The target, a DUF1893 domain-containing protein from Bacteroidales, poses a problem of mixed chemistry. Its site spans helices, strands and loops, with aromatic and aliphatic side chains lying among charged and hydroxyl-bearing ones. Covering nonpolar surface is generally favorable, but taking water away from a polar group has a cost, and a binder has to balance the two.

Target sequence: MKEELQDLIDLLHERKCSCVLRNGEIYTFERRGVEDLYALLREQSGLLLGADVADKVVGKGAAALMVLGRVRRVYADVLSEPAYGLLFQTGISVSYGRLVSAIRNRAGNGWCPVETLCRDKETAEECLPLIAGFVERLRI

The starting design, a helical minibinder of 70 residues: MHTEEQLERNLKMFAKRIKEYFEEIIRYAKQENLSEEDKEEKDYAIQSFILLSGIYAAHKKMLKEIKKEQ

In silico complex, binder last:
Amino acid sequence: MKEELQDLIDLLHERKCSCVLRNGEIYTFERRGVEDLYALLREQSGLLLGADVADKVVGKGAAALMVLGRVRRVYADVLSEPAYGLLFQTGISVSYGRLVSAIRNRAGNGWCPVETLCRDKETAEECLPLIAGFVERLRI
Amino acid sequence: MHTEEQLERNLKMFAKRIKEYFEEIIRYAKQENLSEEDKEEKDYAIQSFILLSGIYAAHKKMLKEIKKEQ
């Protein structure tokens, strides 16, 4: 029997976490946005390689980091169309609860900052420096 | 990996989104003197229409291949 993605989805919904990652072991992350994925790619990319991921909200920035980390499978409760496109064109298996045109900010009156930053980029590689700059500015 | 059920669900969703973008493009095409913001929204709708249409076609091909093997 193969490891089921549904087990990660169940865990995502049962715990106070925004992301569940399985690569041998199961890891959970609580931060919203791209911070945890960026840290993993930067410092522990081996955990992303071939991983299964269940995440509450996946926009283009998160998708780019998953592409660069060479994740195997992704489920998102909410997935943006640009994120789907990036994951699909790279061959990562993707499923979702809801597909939306773009990830909104918390006020709901515009796009989230990372979705805006990555809007016009065609590849994950092009998104990375923008994501890095965004995350580094949050540390101030 | 997509099951037949997943492909059919996705096709329905993509068809809905494609139609919505098409209608948006038509609405802008009927207007004269679009603002710069409206031009950007129109361009985004065109890009989204093209993206989803490509994904839709790929899903149709996948579904067709699965059904041929049944």
């Amino acid at each position: 029997m193969k490891e089921e993605l549904q087990d990660l989805i169940d865990l995502l919904h049962e715990r106070k976490c925004s992301c569940v990652l399985r690569n041998g072991e199961i890891y959970t992350f609580e931060r919203r946005g791209v911070e945890d994925l960026y840290a993993l790619l930067r410092e522990q990319s081996g955990l992303l390689l071939g991983a299964d991921v269940a995440d509450k909200v996946v926009g283009k920035g998160a998708a780019a980091l998953m592409v660069l980390g060479r994740v195997r499978r992704v489920y998102a409760d909410v997935l943006s169309e640009p994120a789907y496109g990036l994951l699909f064109q790279t061959g990562i298996s993707v499923s979702y609860g809801r597909l939306v045109s773009a990830i909104r900010n918390r006020a709901g009156n515009g796009w989230c900052p990372v979705e805006t930053l990555c809007r016009d980029k065609e590849t994950a590689e092009e998104c990375l420096p923008l994501i890095a700059g965004f995350v580094e500015r949050l540390r101030i | 990996m997509h099951t037949e059920e997943q492909l059919e669900r996705n096709l329905k969703m993509f068809a809905k989104r494609i139609k919505e973008y098409f209608e948006e493009i038509i609405r802008y095409a009927k207007q004269e003197n679009l603002s710069e913001e409206d031009k950007e929204e129109k361009d985004y709708a065109i890009q989204s229409f093209i993206l989803l249409s490509g994904i839709y076609a790929a899903h149709k091909k996948m579904l067709k291949e699965i059904k041929k093997e049944q």

All structures and binding effects here are predictions, obtained by evaluating computer-built interfaces rather than by measurement. Each variant is made from the current lead and compared with it, beginning with the starting design.

## Variant 1

What does Gln47Ser, in the binder's second helix, do?

Result: The modelled interaction is essentially unchanged. The starting design has no reliably predicted position on the target, and the shorter serine finds no lasting partner. The edit is not kept.

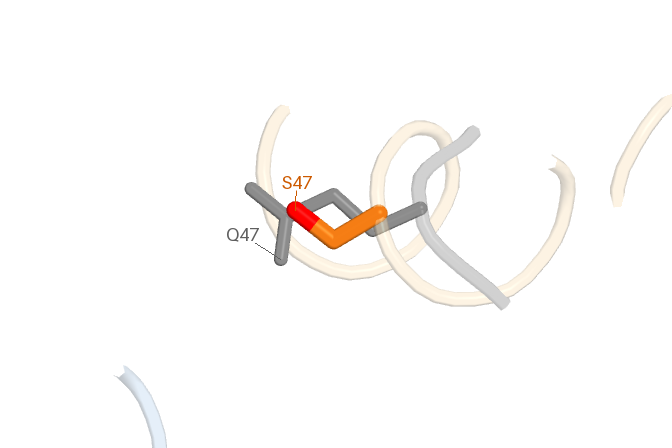
Gln47Ser, with the old side chain gray and the new one orange; target residues, blue in these close-ups, are too distant to appear here. The close-ups each come from a single predicted structure, whose polar contacts are dashed; the text goes by what most predictions agree on, which may be fewer bonds.

## Variant 2

How does Arg9Lys/Asn10Ile/Phe14Met, all in the first helix, fare?

Result: The modelled interaction gets weaker, and the edits are dropped. They preserve a positive charge but remove an amide and an aromatic ring. Neither design is placed with confidence, so contacts cannot explain the loss.

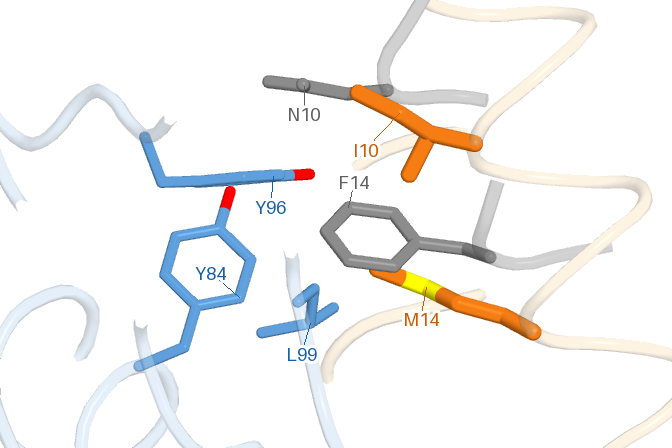
Phe14Met and Asn10Ile, with target Tyr84, Tyr96 and Leu99.

## Variant 3

What follows from Leu52Lys in the second helix?

Result: Predicted binding weakens, so Leu52 stays. A charge may be costly where a hydrophobic side chain used to sit, but the binder's placement is too uncertain to confirm this.

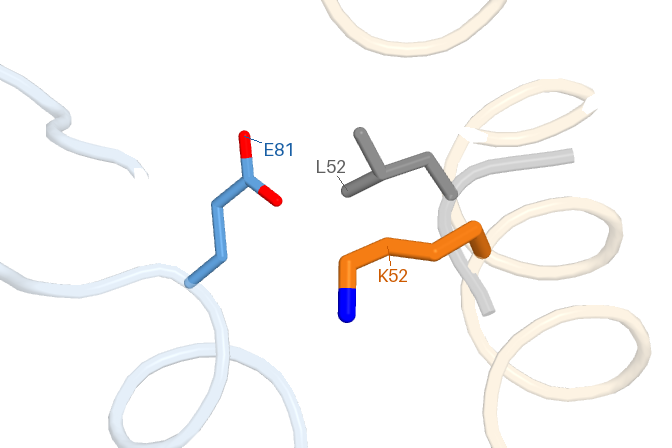
Leu52Lys, with target Glu81.

## Variant 4

What is the effect of Phe14His/Glu40Asp/Met62Phe, spread over both helices?

Result: The modelled interaction is weaker, and the starting design remains the current lead. Position 14 becomes more polar, 40 shorter and 62 aromatic, with no dependable geometry to show which matters.

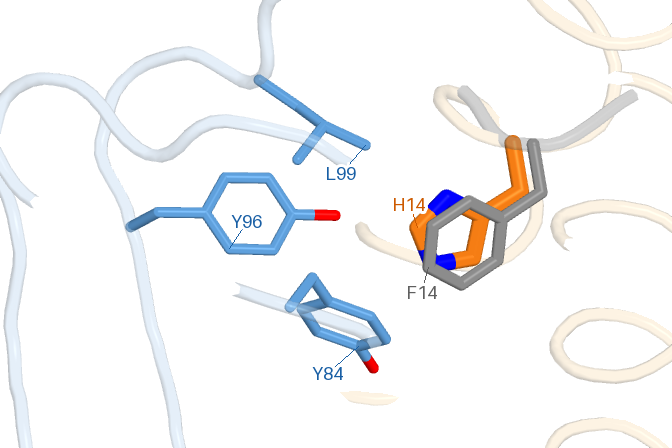
Phe14His, with target Tyr84, Tyr96 and Leu99.

## Variant 5

How does Met1Tyr/Asn10Tyr/Phe14Val, in the binder's opening loop and first helix, compare?

Result: It weakens the modelled interaction and is set aside. Rings appear at positions 1 and 10 while one is lost at 14. The binding arrangement stays unresolved, as does the cause.

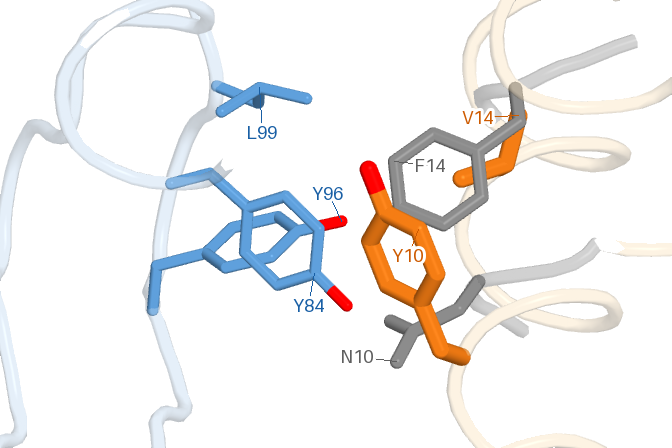
Asn10Tyr and Phe14Val, with target Tyr84, Tyr96 and Leu99.

## Variant 6

What happens with Arg9Trp/Phe14Tyr/Tyr44Gln, which alters both helices?

Result: Computed binding is weaker, and nothing is carried forward. There are still no trustworthy contacts to interpret. Every variant replacing binder Phe14 has lost ground, which hints that phenylalanine suits the position, although none changes it alone.

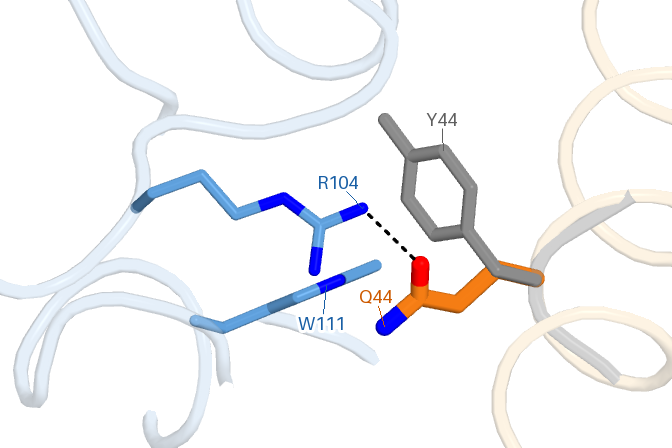
Tyr44Gln, with target Arg104 and Trp111 and the old binder overlaid on the new pose.

## Variant 7

What does His59Val, late in the second helix, do?

Result: The modelled interaction gets stronger, and this variant becomes the current lead. The binder now takes a well-defined position, with Val59 against target Phe88. A compact nonpolar side chain probably suits that aromatic surface better than the polar imidazole does.

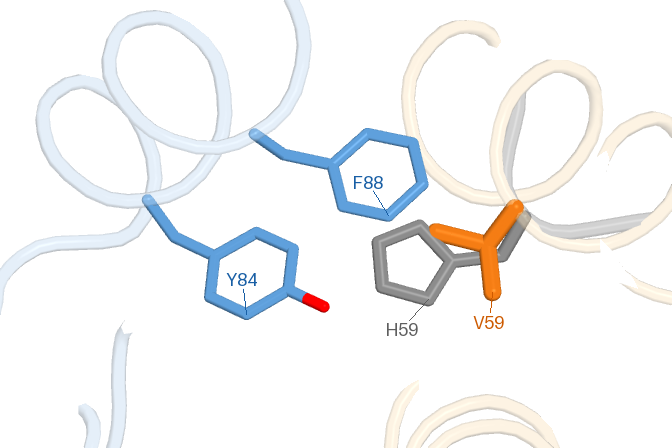
His59Val, with target Tyr84 and Phe88 and the old binder overlaid on the new pose.

## Variant 8

How does His2Asn/Tyr44Phe/Val59Asn, spanning both helices, fare?

Result: The modelled interaction becomes much weaker, and the edits are dropped. In the current lead, His2 and Val59 rest on target Phe88, and Tyr44 on target Trp111; the variant has no reliable placement. Offering amides to Phe88 is a plausible cause, but the edits are not separated.

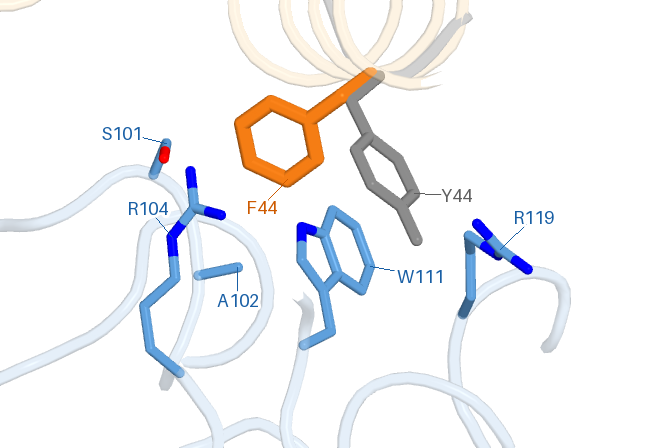
Tyr44Phe, with target Ser101, Ala102, Arg104, Trp111 and Arg119 and the variant overlaid on the earlier pose.

## Variant 9

What comes of Ile55Trp in the second helix?

Result: Predicted binding falls sharply, so Ile55 stays. The isoleucine lies against target Tyr84 and Gly85, whereas with tryptophan the binder loses its defined position. Glycine lets a neighboring helix come close, and the bulky indole probably cannot fit in that space.

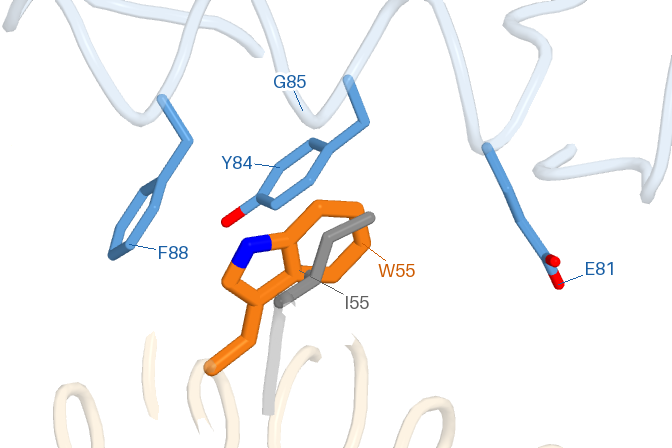
Ile55Trp, with target Glu81, Tyr84, Gly85 and Phe88.

## Variant 10

What is the effect of Gln47Ile in the second helix?

Result: The edit strengthens the modelled interaction and joins the current lead. Gln47 touches target Arg119 and hydrogen-bonds to it; isoleucine gives up the bond but lies against both Arg119 and target Trp111. Elsewhere, binder Glu41 gains a salt bridge to target Arg104, and binder Tyr44 meets target Gly110. Together these gains appear to outweigh the lost bond.

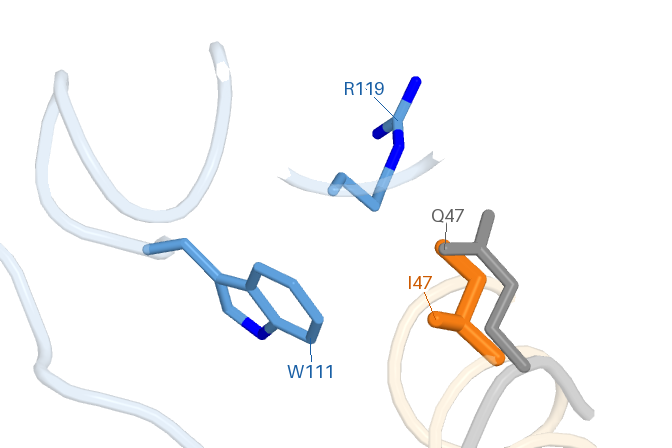
Gln47Ile, with target Trp111 and Arg119.

## Variant 11

How does Asn10Asp/Met13Val/Lys39Gln, with two edits in the first helix and one in the second, compare?

Result: The modelled interaction gets much stronger, making this the current lead. Asp10 keeps the asparagine's hydrogen bonds to target Tyr84 and Tyr96 and now also nestles against both. A carboxylate is a good acceptor for tyrosine hydroxyls, which may contribute, though no edit can be credited alone.

Val13 only grazes target Tyr96 and Leu99, where methionine makes fuller contact, and position 39 has no regular partner before or after. Binder Arg17 gains contact with target Val100, while binder Tyr44 and Ile47 lose target Gly110 and Trp111, respectively.

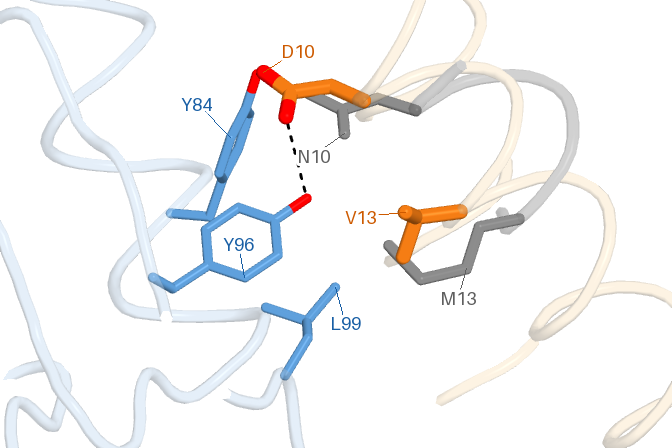
Asn10Asp and Met13Val, with target Tyr84, Tyr96 and Leu99.

## Variant 12

What happens with Thr3Arg/Tyr44Phe/Ile47Ser, one edit in the first helix and two in the second?

Result: A stronger modelled interaction makes this the current lead. Phe44 keeps the tyrosine's contact with target Trp111 and adds Ser101 and Arg119. Ser47 hydrogen-bonds to Arg119, replacing an isoleucine that by now has no stable contact. Position 3 stays unengaged, and binder His2 leaves target Phe88.

The gain may come from positions 44 and 47 together, but neither is isolated. Ser47 makes no appreciable difference in variant 1, so any benefit presumably depends on its surroundings.

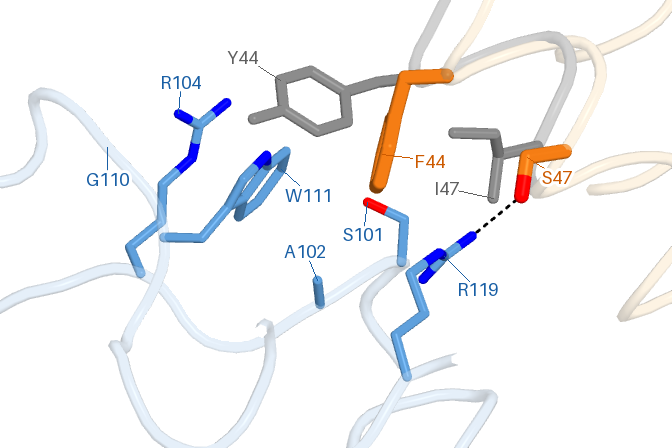
Tyr44Phe and Ile47Ser, with target Ser101, Ala102, Arg104, Gly110, Trp111 and Arg119.

## Variant 13

What does Asp10Ile, in the first helix, do?

Result: The modelled interaction weakens, and Asp10 is retained. Isoleucine's side chain cannot hydrogen-bond to target Tyr84 and Tyr96. It finds no lasting contact in their place, and the binder sits differently on the target.

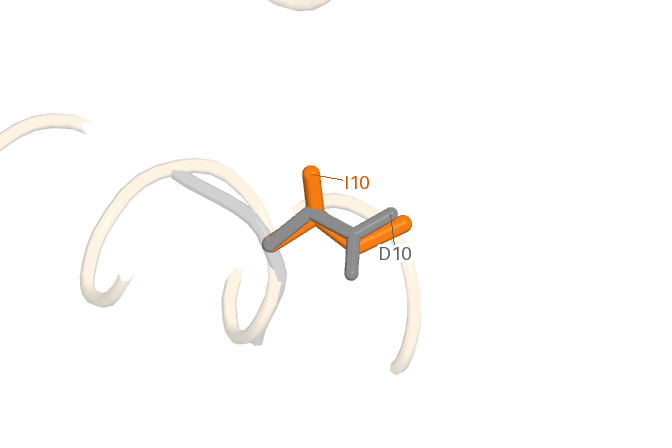
Asp10Ile, with the old binder overlaid on the new pose and no target residue near enough to draw.

## Variant 14

How does Asp10Leu fare at the same position?

Result: Predicted binding is far weaker, and the edit is dropped. Again the contacts with both target tyrosines vanish and the binder shifts. Two differently branched hydrocarbons lose ground here, suggesting that hydrogen bonding helps locate the helix. The contacts do not explain why leucine costs more.

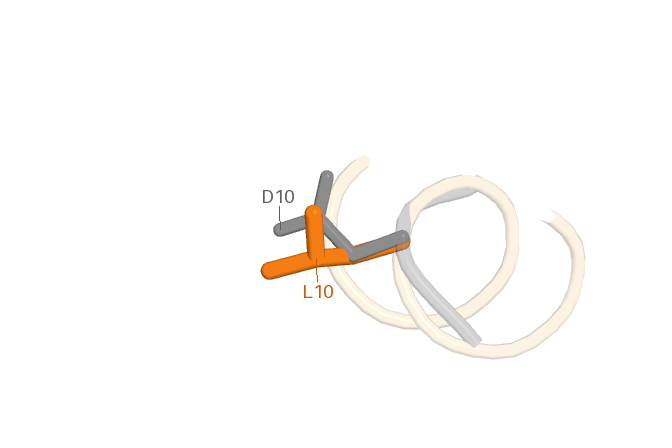
Asp10Leu, with the old binder overlaid on the new pose and no target residue within drawing range.

## Variant 15

What follows from Asp38Asn/Ala58Arg/Met62Ala, all in the second helix?

Result: The modelled interaction holds about level, so the current lead stands. Position 38 has no consistent partner in either form. Ala58 skims target Phe88, and arginine merely extends that light touch to Gly85 and Gln89. Ala62 still meets Phe88, as methionine does. These positions seem tolerant, although opposing effects could cancel.

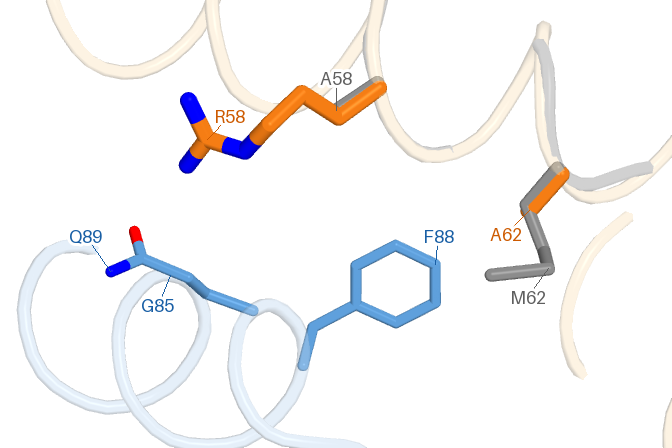
Ala58Arg and Met62Ala, with target Gly85, Phe88 and Gln89.

## Variant 16

What is the effect of Asp10Val/Val13Phe/Tyr21Leu along the first helix?

Result: The modelled interaction gets far weaker, and the variant is discarded. In the current lead, Asp10 bonds to target Tyr84 and Tyr96, Val13 touches target Leu99, and Tyr21 bonds to target Glu81 while resting against it and Ser101. The binder repositions, and none of the replacements holds a contact. Lost hydrogen bonds are a likely cause, with the bulk of Phe13 possibly adding to it.

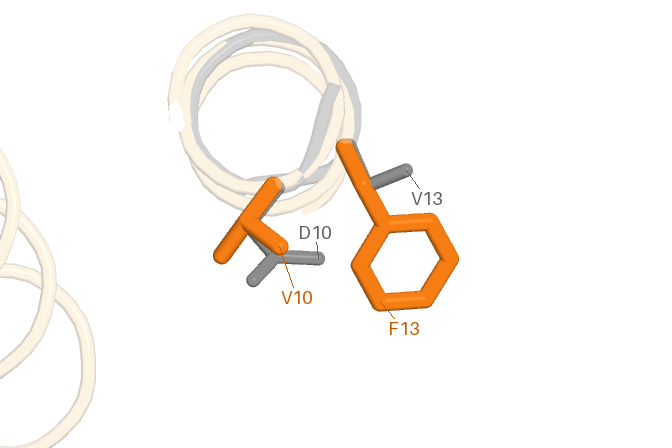
Asp10Val and Val13Phe, with the old binder overlaid on the new pose and no target residue close enough to show.

## Variant 17

What does Tyr21Leu do by itself?

Result: Computed binding drops steeply, so Tyr21 stays. Leucine loses the hydrogen bond and packing with target Glu81 and only brushes Ser101. Binder Arg17, a turn away, gains a hydrogen bond to Ser101 but loses its bond to the backbone of target Leu99 and its packing against Leu99 and Val100. Tyrosine thus seems both to grip the target and to position its neighbor.

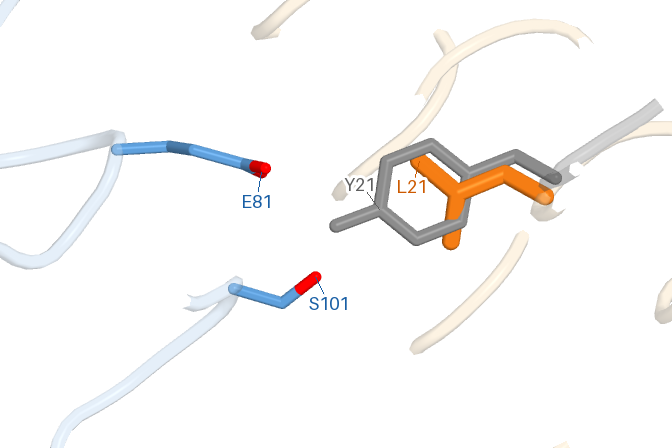
Tyr21Leu, with target Glu81 and Ser101.

## Variant 18

How does Gln6Met, early in the first helix, compare?

Result: Little changes in the strength of the modelled interaction, and the edit is not adopted. Gln6 lightly touches target Val94, Ser95 and Tyr96, whereas methionine leans on the target's Met1. Binder Ser48 also gains a hydrogen bond to target Arg119. These new contacts apparently bring little net benefit.

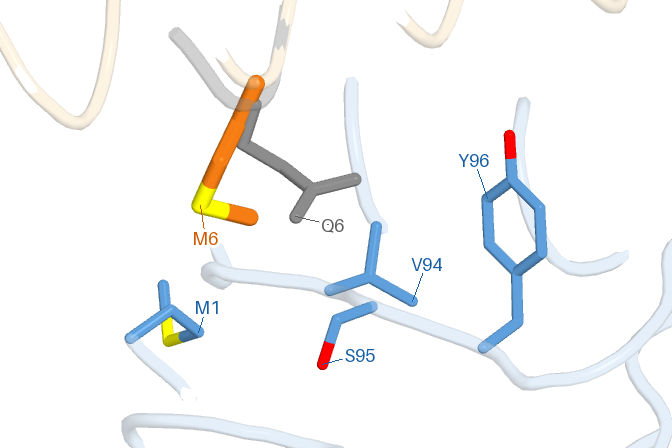
Gln6Met, with target Met1, Val94, Ser95 and Tyr96.

## Variant 19

What comes of Ser48Glu in the second helix?

Result: The modelled interaction is much weaker, and Ser48 is kept. Serine makes only glancing contact with target Glu81, Ser101 and Arg119. Glutamate forms a salt bridge with Arg119 but brings its negative charge close to Glu81. Binder Tyr21 loses its bond and packing with Glu81, and binder Arg17 loses target Val100. Repulsion and the disturbed neighbors probably cost more than the salt bridge returns.

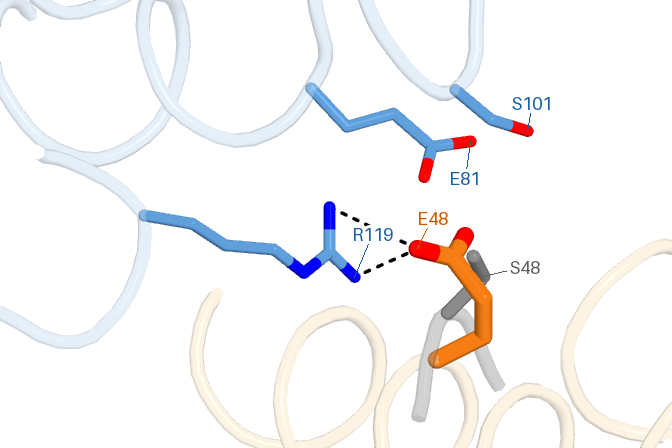
Ser48Glu, with target Glu81, Ser101 and Arg119.

## The final design

The best design is variant 12, which differs from the start by Thr3Arg/Asn10Asp/Met13Val/Lys39Gln/Tyr44Phe/Gln47Ser/His59Val. Its modelled interaction is much stronger than the starting design's, and its interface is predicted with confidence.

Final sequence: MHREEQLERDLKVFAKRIKEYFEEIIRYAKQENLSEEDQEEKDFAISSFILLSGIYAAVKKMLKEIKKEQ

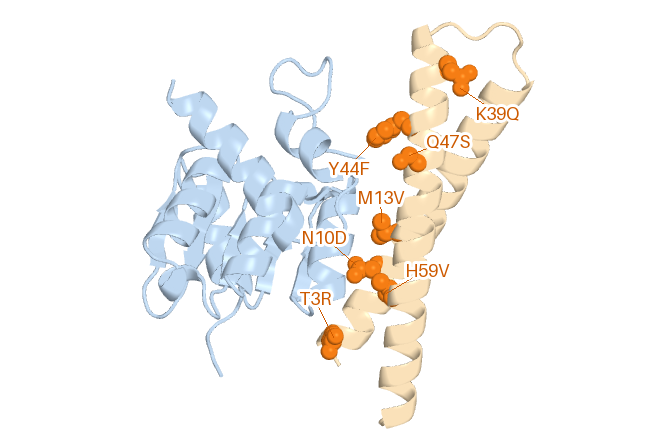
The whole final complex, with the target pale blue, the binder pale orange and side chains that differ from the start as orange spheres.

## What this target wants

On the binder's first helix, the predictions favor precisely placed polar groups: aspartate at 10 for target Tyr84 and Tyr96, and tyrosine at 21 for target Glu81. Between them, Arg17 forms a salt bridge with Glu81 and bonds to the backbone of target Leu99. Nonpolar contacts surround these bonds, with binder Leu7 on Phe88, Val13 on Leu99, and Phe14 on Tyr84 and Leu99.

On the second helix, they favor moderately sized hydrophobic side chains. Binder Leu51 and Leu52 lie against target Glu81, with Leu51 also reaching Pro82; Ile55 covers target Tyr84 and Gly85, and Val59 covers Tyr84 and Phe88. Binder Met62 also meets Phe88 but appears more tolerant. Near target Trp111 and Arg119, the favored combination includes an aromatic ring at 44 and a small hydrogen-bonding residue at 47, although isoleucine helps there in an earlier setting.

The predictions argue against aliphatic replacements at binder positions 10 and 21, tryptophan at 55 and glutamate at 48, beside target Glu81. With less structural support, they also discourage lysine at 52, polar residues at 59 and replacing Phe14.